# Nanobody design against an EfeO-type cupredoxin-like domain

The target is a bacterial EfeO-type cupredoxin-like domain-containing protein.

Target sequence: MRRIVVALLSTCSLMASADDLLTFRVELNDGKVTPTRIEAPAKTKFKLILVNKGKSPAEFESLPLRKEKVLAPGVESFVVIQGVSAGEYIFFDDFHPQARGVIVVK

Starting nanobody: EVQLVESGGGLVQPGGSLTLSCAASGFTISKYIMAWYRQAPGKKRELVAGVTVAGETTYMDSVKGRFTISRDNAKNSVYLQMNSLRAEDTAVYYCAAKPKGGRGDWYWGQGTLVTVSS

Predicted complex (target, then binder):
């Protein structure tokens, strides 16, 4: 009989744990942001690791995602984005407003 | 008209303290990120300390533990307490304001001079 279907289901049960959450990294550096563009899937939970590599204050801010995080120099932190609709979600370093990027969700 | 007016600068010996004040007029600071910048002669202006709308503070590494930024929305004012001053802190200090989440540049005060010299 089709016992092989069981093998397919068991591999599917190994979806991401919290440590395996889809993850992107955003680096802030005294008025520069890297990368300036992130592509993420719609209606999918994901994590942004946020790092201030600069010597000055920084703040990751995205009004459309309703996320903000102040980062002292050298600090690494994160935010978790619940699944969102397709769209473009702008973010900034609110202390260095020329440092901006976009998360493109599709 | 939007204005930021700094005061409290002066000459101080190394190890000394100063308190800078910034009075805002023409707008209320409650929805603005407030910051102190400084510029030493021949150097670029640098962000020293910031305070968010929610009151969260952050500092450049070289001043952390020595400087304290605070905001008083009721008095429409921002302060920078500077302790353990060093010669490298000599600069013109500028109060700066920016709407939270705005893409534009900062509004600037005229600056107040701080000289740390023995």
């Amino acid at each position: 009989m089709r016992r092989i279907v069981v093998a397919l289901l068991s591999t599917c049960s190994l979806m991401a744990s919290a440590d395996d959450l889809l993850t992107f990294r955003v680096e802030l550096n005294d008025g520069k942001v890297t990368p300036t563009r992130i592509e993420a899937p719609a209606k999918t939970k994901f994590k942004l690791i946020l790092v201030n590599k600069g010597k000055s204050p920084a703040e990751f801010e995205s009004l459309p995602l309703r996320k903000e995080k102040v980062l002292a120099p050298g600090v690494e932190s994160f935010v978790v984005i619940q699944g969102v609709s397709a769209g473009e979600y702008i973010f900034f370093d609110d202390f260095h407003p020329q440092a901006r990027g976009v998360i493109v969700v599709k | 008209e939007v204005q930021l007016v700094e005061s409290g600068g002066g000459l101080v010996q190394p190890g000394g303290s100063l308190t800078l004040s910034c009075a805002a007029s023409g707008f209320t600071i409650s929805k603005y990120i407030m910051a102190w910048y400084r510029q030493a002669p021949g150097k670029k202006r640098e962000l020293v300390a910031g305070v968010t709308v929610a009151g969260e503070t952050t500092y450049m590494d070289s001043v952390k533990g020595r400087f304290t930024i605070s905001r008083d929305n009721a008095k429409n004012s921002v302060y920078l307490q500077m302790n353990s001053l060093r010669a490298e802190d000599t600069a013109v200090y500028y109060c700066a304001a920016k709407p939270k989440g705005g893409r534009g540049d900062w509004y600037w005060g005229q600056g107040t001079l701080v000289t740390v010299s023995s």

All structures and binding effects here are model predictions, so experiments might show something different.

## CDR3 and CDR2 along the target's loops

Trial 1 is R103Y, in CDR3. Following this substitution, predicted binding is essentially unaltered. Binder R103 rests against target I90 but lies near the like charge of target R100. Tyrosine removes that repulsion and contacts both residues, yet brings no clear benefit, so the starting design stays.

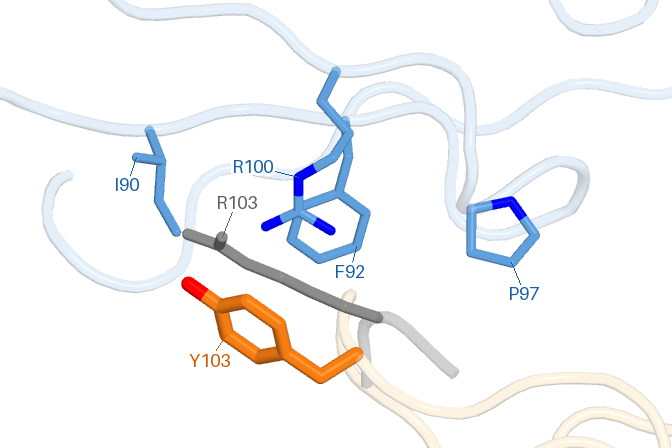
R103Y, with the old side chain in gray, the new one in orange, and target I90, F92, P97 and R100 in blue. Here and below, any dashes link polar atoms that lie close in one sampled model; the discussion ignores those that don't recur across predictions.

Trial 2 is G50T, in CDR2. Our model estimates that it leaves binding about the same. Glycine only grazes target P57 and F95, whereas threonine sits against both. Other contacts are traded, with binder K98 gaining target F95 as binder T58 loses it, so the changes may cancel. G50 stays.

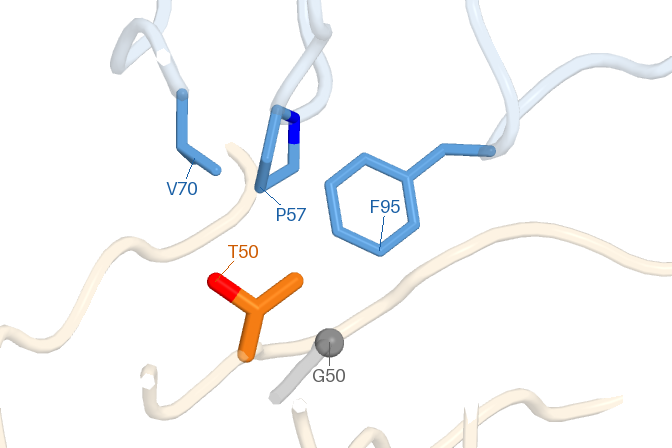
G50T beside target P57, V70 and F95.

Trial 3 is T58G, also in CDR2, and the prediction is that binding is up. Threonine lies against target P57, V70 and F95, while glycine merely brushes P57 and V70. Lost contacts do not explain a gain, though removing a branched side chain may let CDR2 settle more comfortably. T58G is carried forward.

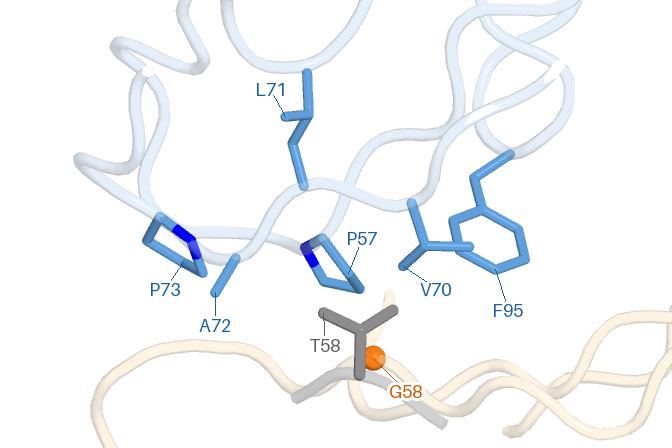
T58G among target P57, V70, L71, A72, P73 and F95.

Trial 4 is G101L, in CDR3. Relative to the best design so far, predicted affinity decreases sharply. The glycine backbone hydrogen-bonds to target D94. Leucine loses that bond and only skims target L63, and binder T52 loses contact with target F95. A plausible reading is that the loop gives up a polar anchor for too little in return. G101 stays.

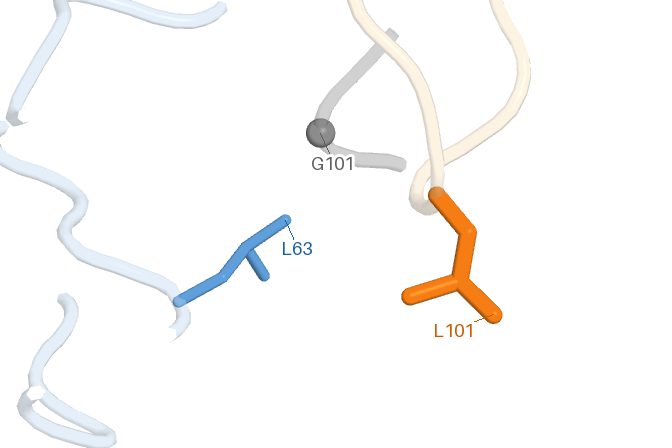
G101L near target L63, with the old binder laid onto the new pose.

Trial 5 is W106Q, in CDR3. This variant is predicted to perform far worse than the best design so far. Tryptophan lies against target F95, while glutamine contacts target P97 instead. Binder K98 also trades its salt bridge with target D94 for a hydrogen bond to the backbone of target F95. Losing both aromatic packing and a charge pair probably accounts for the cost, and W106 stays.

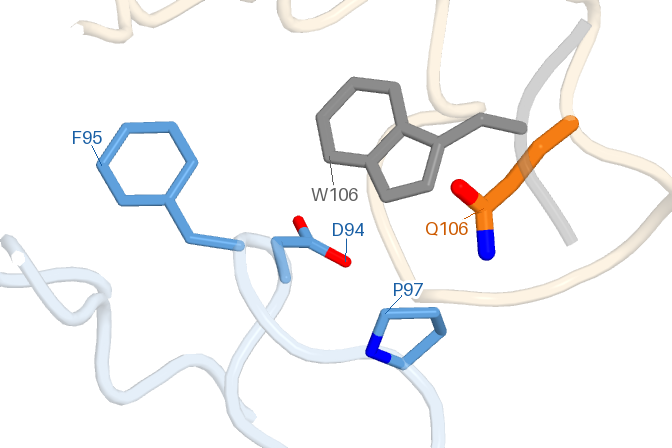
W106Q with target D94, F95 and P97.

## The surface around target V70, D94 and F95

Trial 6 is E56L, in CDR2. The variant roughly keeps its predicted affinity. Glutamate and leucine both contact target V70, and leucine finds no new partner, which suggests that hydrophobicity alone adds little here. The substitution is not kept.

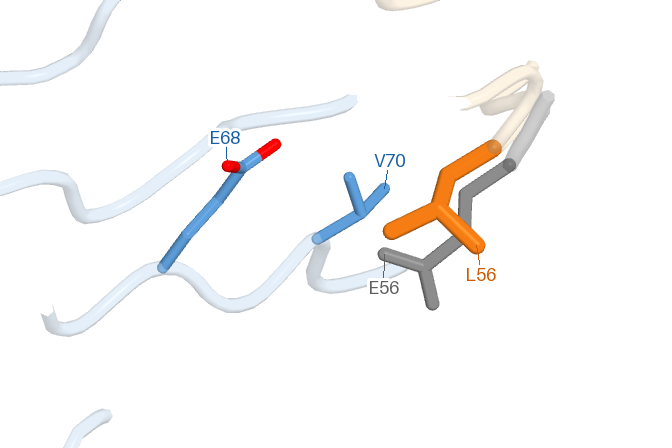
E56L next to target E68 and V70.

Trial 7 is I33E, in CDR1. Following this substitution, modelled binding is reduced. Isoleucine fits against target D94 and F95. Glutamate loses the F95 contact and brings a negative charge close to target E59 and D94, so repulsion likely compounds the poorer packing. I33 stays.

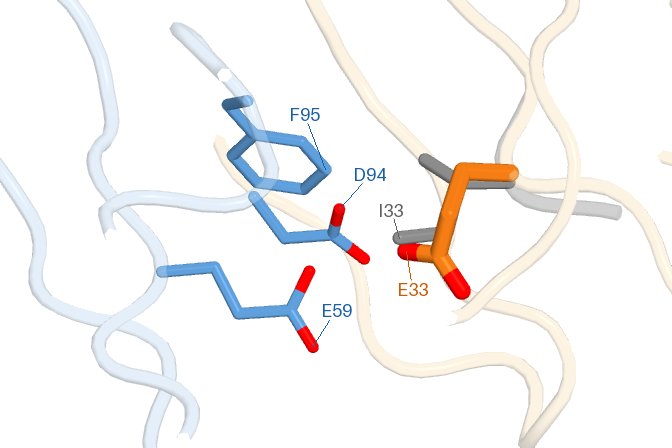
I33E facing target E59, D94 and F95.

Trial 8 combines I33H with G104W, in CDR3. Our model estimates that the pair greatly diminishes binding. Beforehand, binder I33 contacts target D94 and F95, and binder G104 just reaches target P97. The variant cannot be placed reliably on the target, so its contacts are unknown and neither substitution can be singled out. Both are dropped.

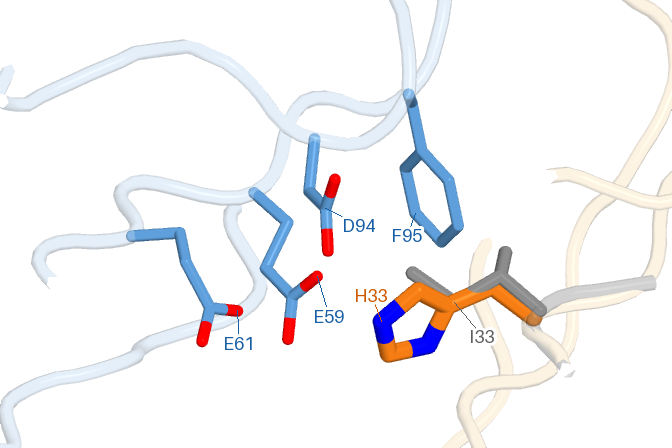
I33H with target E59, E61, D94 and F95, the variant laid onto the earlier design's pose.

Trial 9 pairs I33V with G50R, and the computed call is that binding is far down. Valine shortens the side chain that meets target D94 and F95, while arginine adds bulk and charge where glycine grazes F95. Either looser packing or crowding could be responsible, but there is no dependable pose to decide between them. Neither is kept.

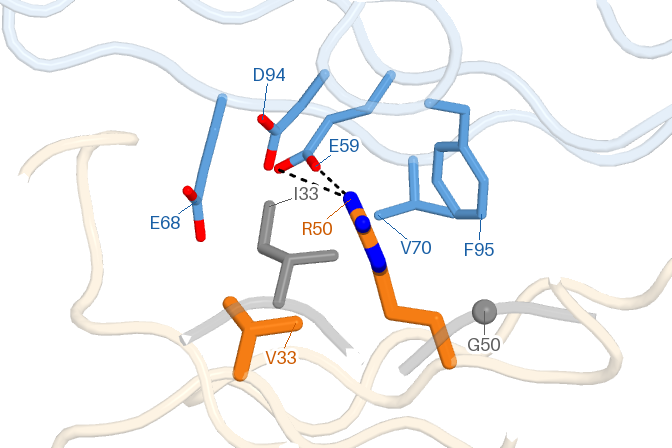
G50R and I33V with target E59, E68, V70, D94 and F95.

## The target's acidic patch and its borders

Trial 10 combines G58T with K100P, in CDR3. With the best design so far as reference, predicted affinity falls steeply, and the binding geometry is uncertain. G58T undoes the earlier gain. Proline cannot form the salt bridge that binder K100 makes with target E68, and it also restricts the backbone. Both substitutions may contribute, and both are discarded.

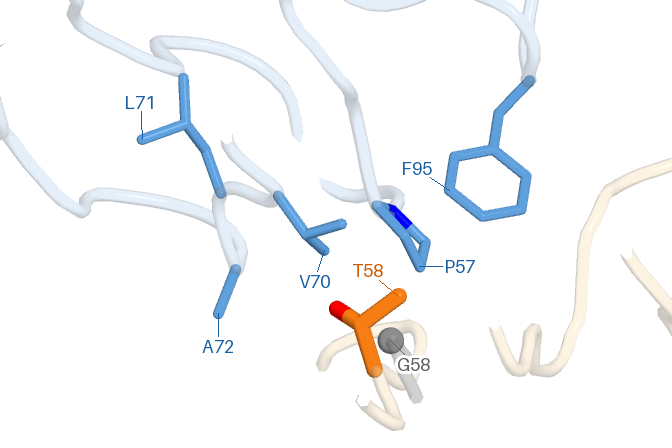
G58T among target P57, V70, L71, A72 and F95.

Trial 11 is T52R, in CDR2. The variant is expected to bind less well than the best design so far. Arginine preserves threonine's contact with target F95 and adds salt bridges to target E59, E61, E68 and D94. These attractive-looking contacts do not explain the result. Burying charges means stripping away their water, a cost that may outweigh the pairing here. T52 stays.

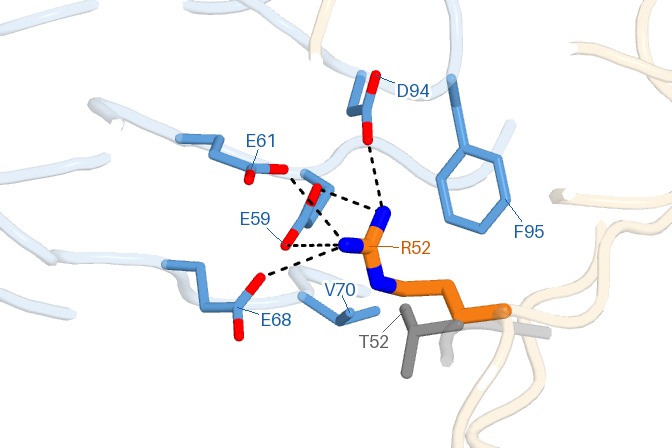
T52R with target E59, E61, E68, V70, D94 and F95.

Trial 12 is E56F. This variant gains predicted affinity. Where glutamate contacts target V70, phenylalanine covers both V70 and target E68. Leucine also removed the negative charge, without benefit, so the broad, flat ring is the likelier source of the gain. E56F joins T58G in the best design so far.

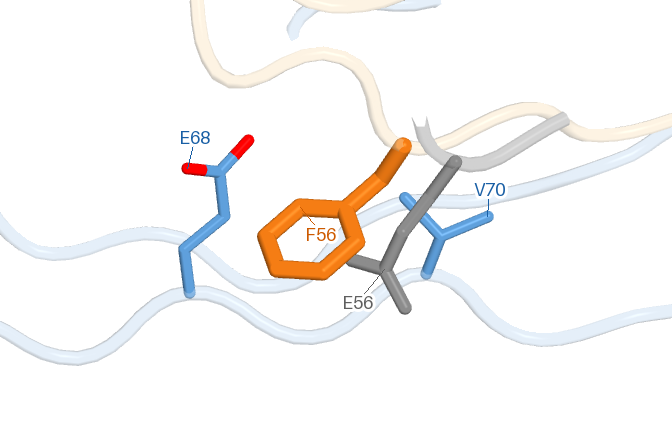
E56F beside target E68 and V70.

Trial 13 repeats R103Y on this new background. Following the substitution, predicted binding is reduced. Binder R103 now rests against target R100 despite their like charges, whereas tyrosine makes only glancing contact with target I90 and R100. Binder F56 also loses target E68, which may add to the cost. R103 stays, and we see that a substitution tolerated in one design can be unfavorable in a close relative.

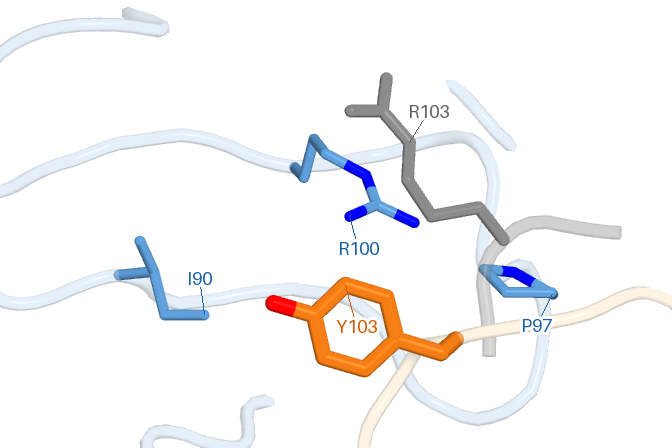
R103Y near target I90, P97 and R100.

## CDR2 and CDR3 around target E68 and F95

Trial 14 combines T52L and G101Q. Our model estimates little change in binding, although the pose shifts. Binder position 52 moves from target F95 to target V70 and A72, and position 101 loses its backbone bond to target D94, scarcely reaching target E68. New contacts, including a hydrogen bond from binder Y37 to the backbone of target F95, may compensate. Replacing G101 is thus tolerable in this combination, but the pair is not adopted.

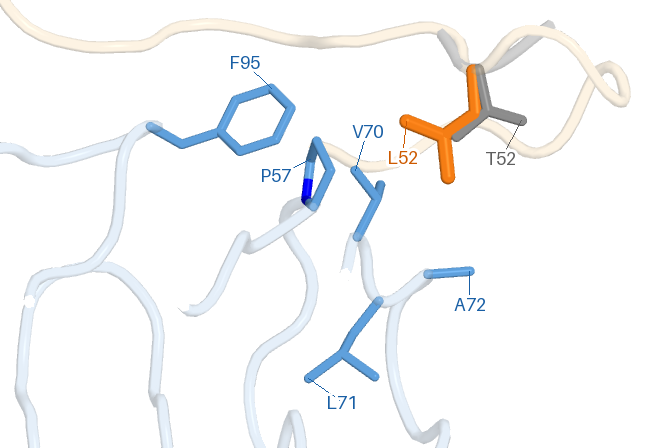
T52L with target P57, V70, L71, A72 and F95, the old binder laid onto the new pose.

Trial 15 is F56Y, and the prediction is that binding is about flat. Tyrosine covers target E68 and V70 just as phenylalanine does. This fits the idea that the ring matters and the hydroxyl adds little. F56 stays.

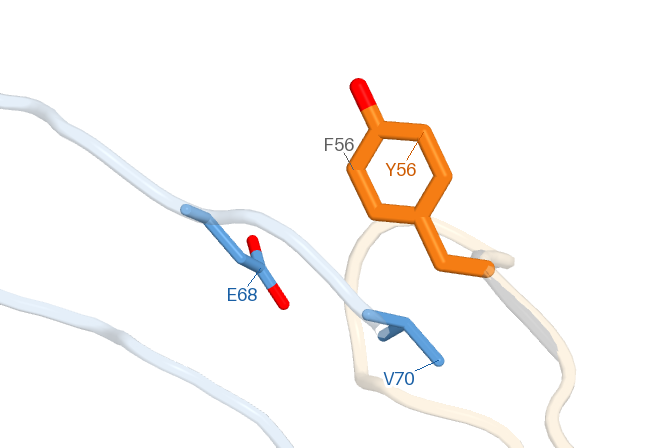
F56Y beside target E68 and V70.

Trial 16 combines I29V, in CDR1, with K100R. Measured against the best design so far, predicted affinity increases. Binder position 29 has no stable contact with the target before or after. Binder K100 forms a salt bridge with target E61, while arginine bridges target E61 and E68 and leans on target L63. Its broad guanidinium group is a plausible source of the gain, but neither substitution is tested alone. Both are carried forward.

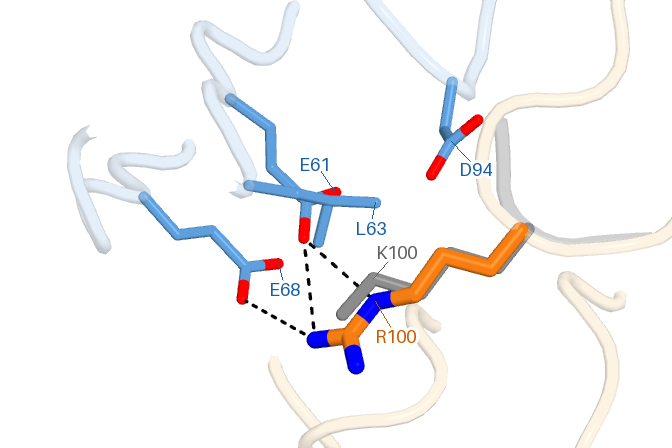
K100R with target E61, L63, E68 and D94.

Trial 17 combines G50L and W106F. The variant is predicted to perform far worse than the best design so far. Leucine adds bulk where glycine lightly touches target F95, and phenylalanine shrinks the ring system that covers target F95 and P97. No trustworthy pose emerges, so the cause is unresolved. Neither substitution is kept.

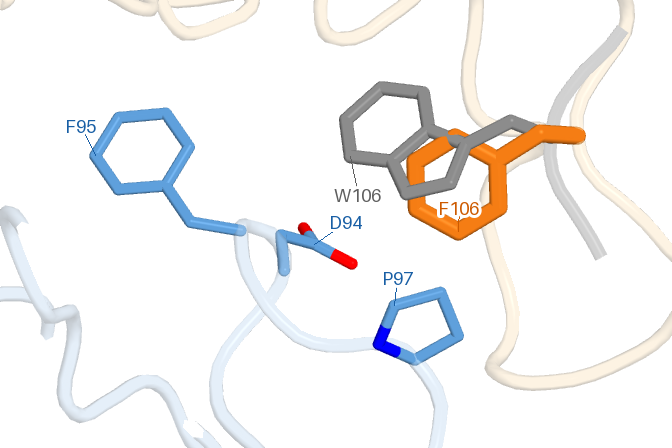
W106F with target D94, F95 and P97, the variant laid onto the earlier design's pose.

## The whole interface

The best design overall carries I29V, E56F, T58G and K100R. It is predicted to bind far better than the starting nanobody, and its interface is modelled with confidence.

Final sequence: EVQLVESGGGLVQPGGSLTLSCAASGFTVSKYIMAWYRQAPGKKRELVAGVTVAGFTGYMDSVKGRFTISRDNAKNSVYLQMNSLRAEDTAVYYCAAKPRGGRGDWYWGQGTLVTVSS

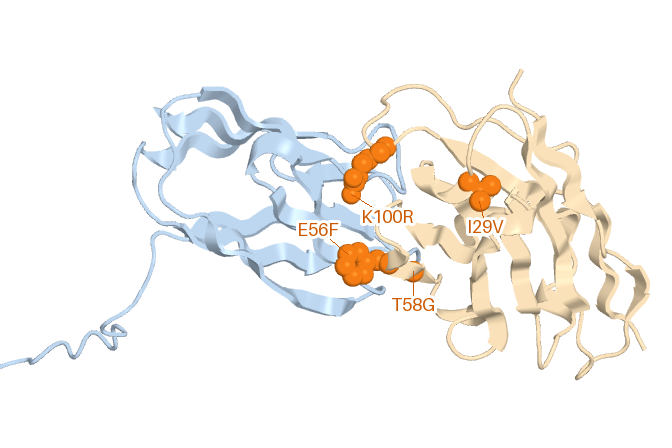
The final complex, with the target in pale blue, the binder in pale orange, and the side chains that differ from the start as orange spheres.

The predictions favor a binder that surrounds target F95 with largely nonpolar side chains. Binder I33, framework L47 and the large aromatic W106 provide this packing, together with the small T52, which also hydrogen-bonds to target E68. Nearby, they favor an aromatic ring, F or Y, at binder position 56 over target E68 and V70, and glycine rather than threonine at position 58. Binder position 50 accepts glycine or threonine.

The target's acidic residues are best met from CDR3. Binder K98 and the backbone of G101 engage target D94, while binder R100, favored in combination with V29, pairs with target E61 and E68.

The predictions argue against a negative charge at binder position 33, arginine at 52, leucine at 101, glutamine at 106 and, in the design carrying F56 and G58, tyrosine at 103. Bulky residues at 50 or 104 and proline at 100 are also suspect, though they appear only in paired substitutions. Additional contacts alone are a poor guide on this surface: new salt bridges can accompany weaker predicted binding, and removing a side chain can strengthen it.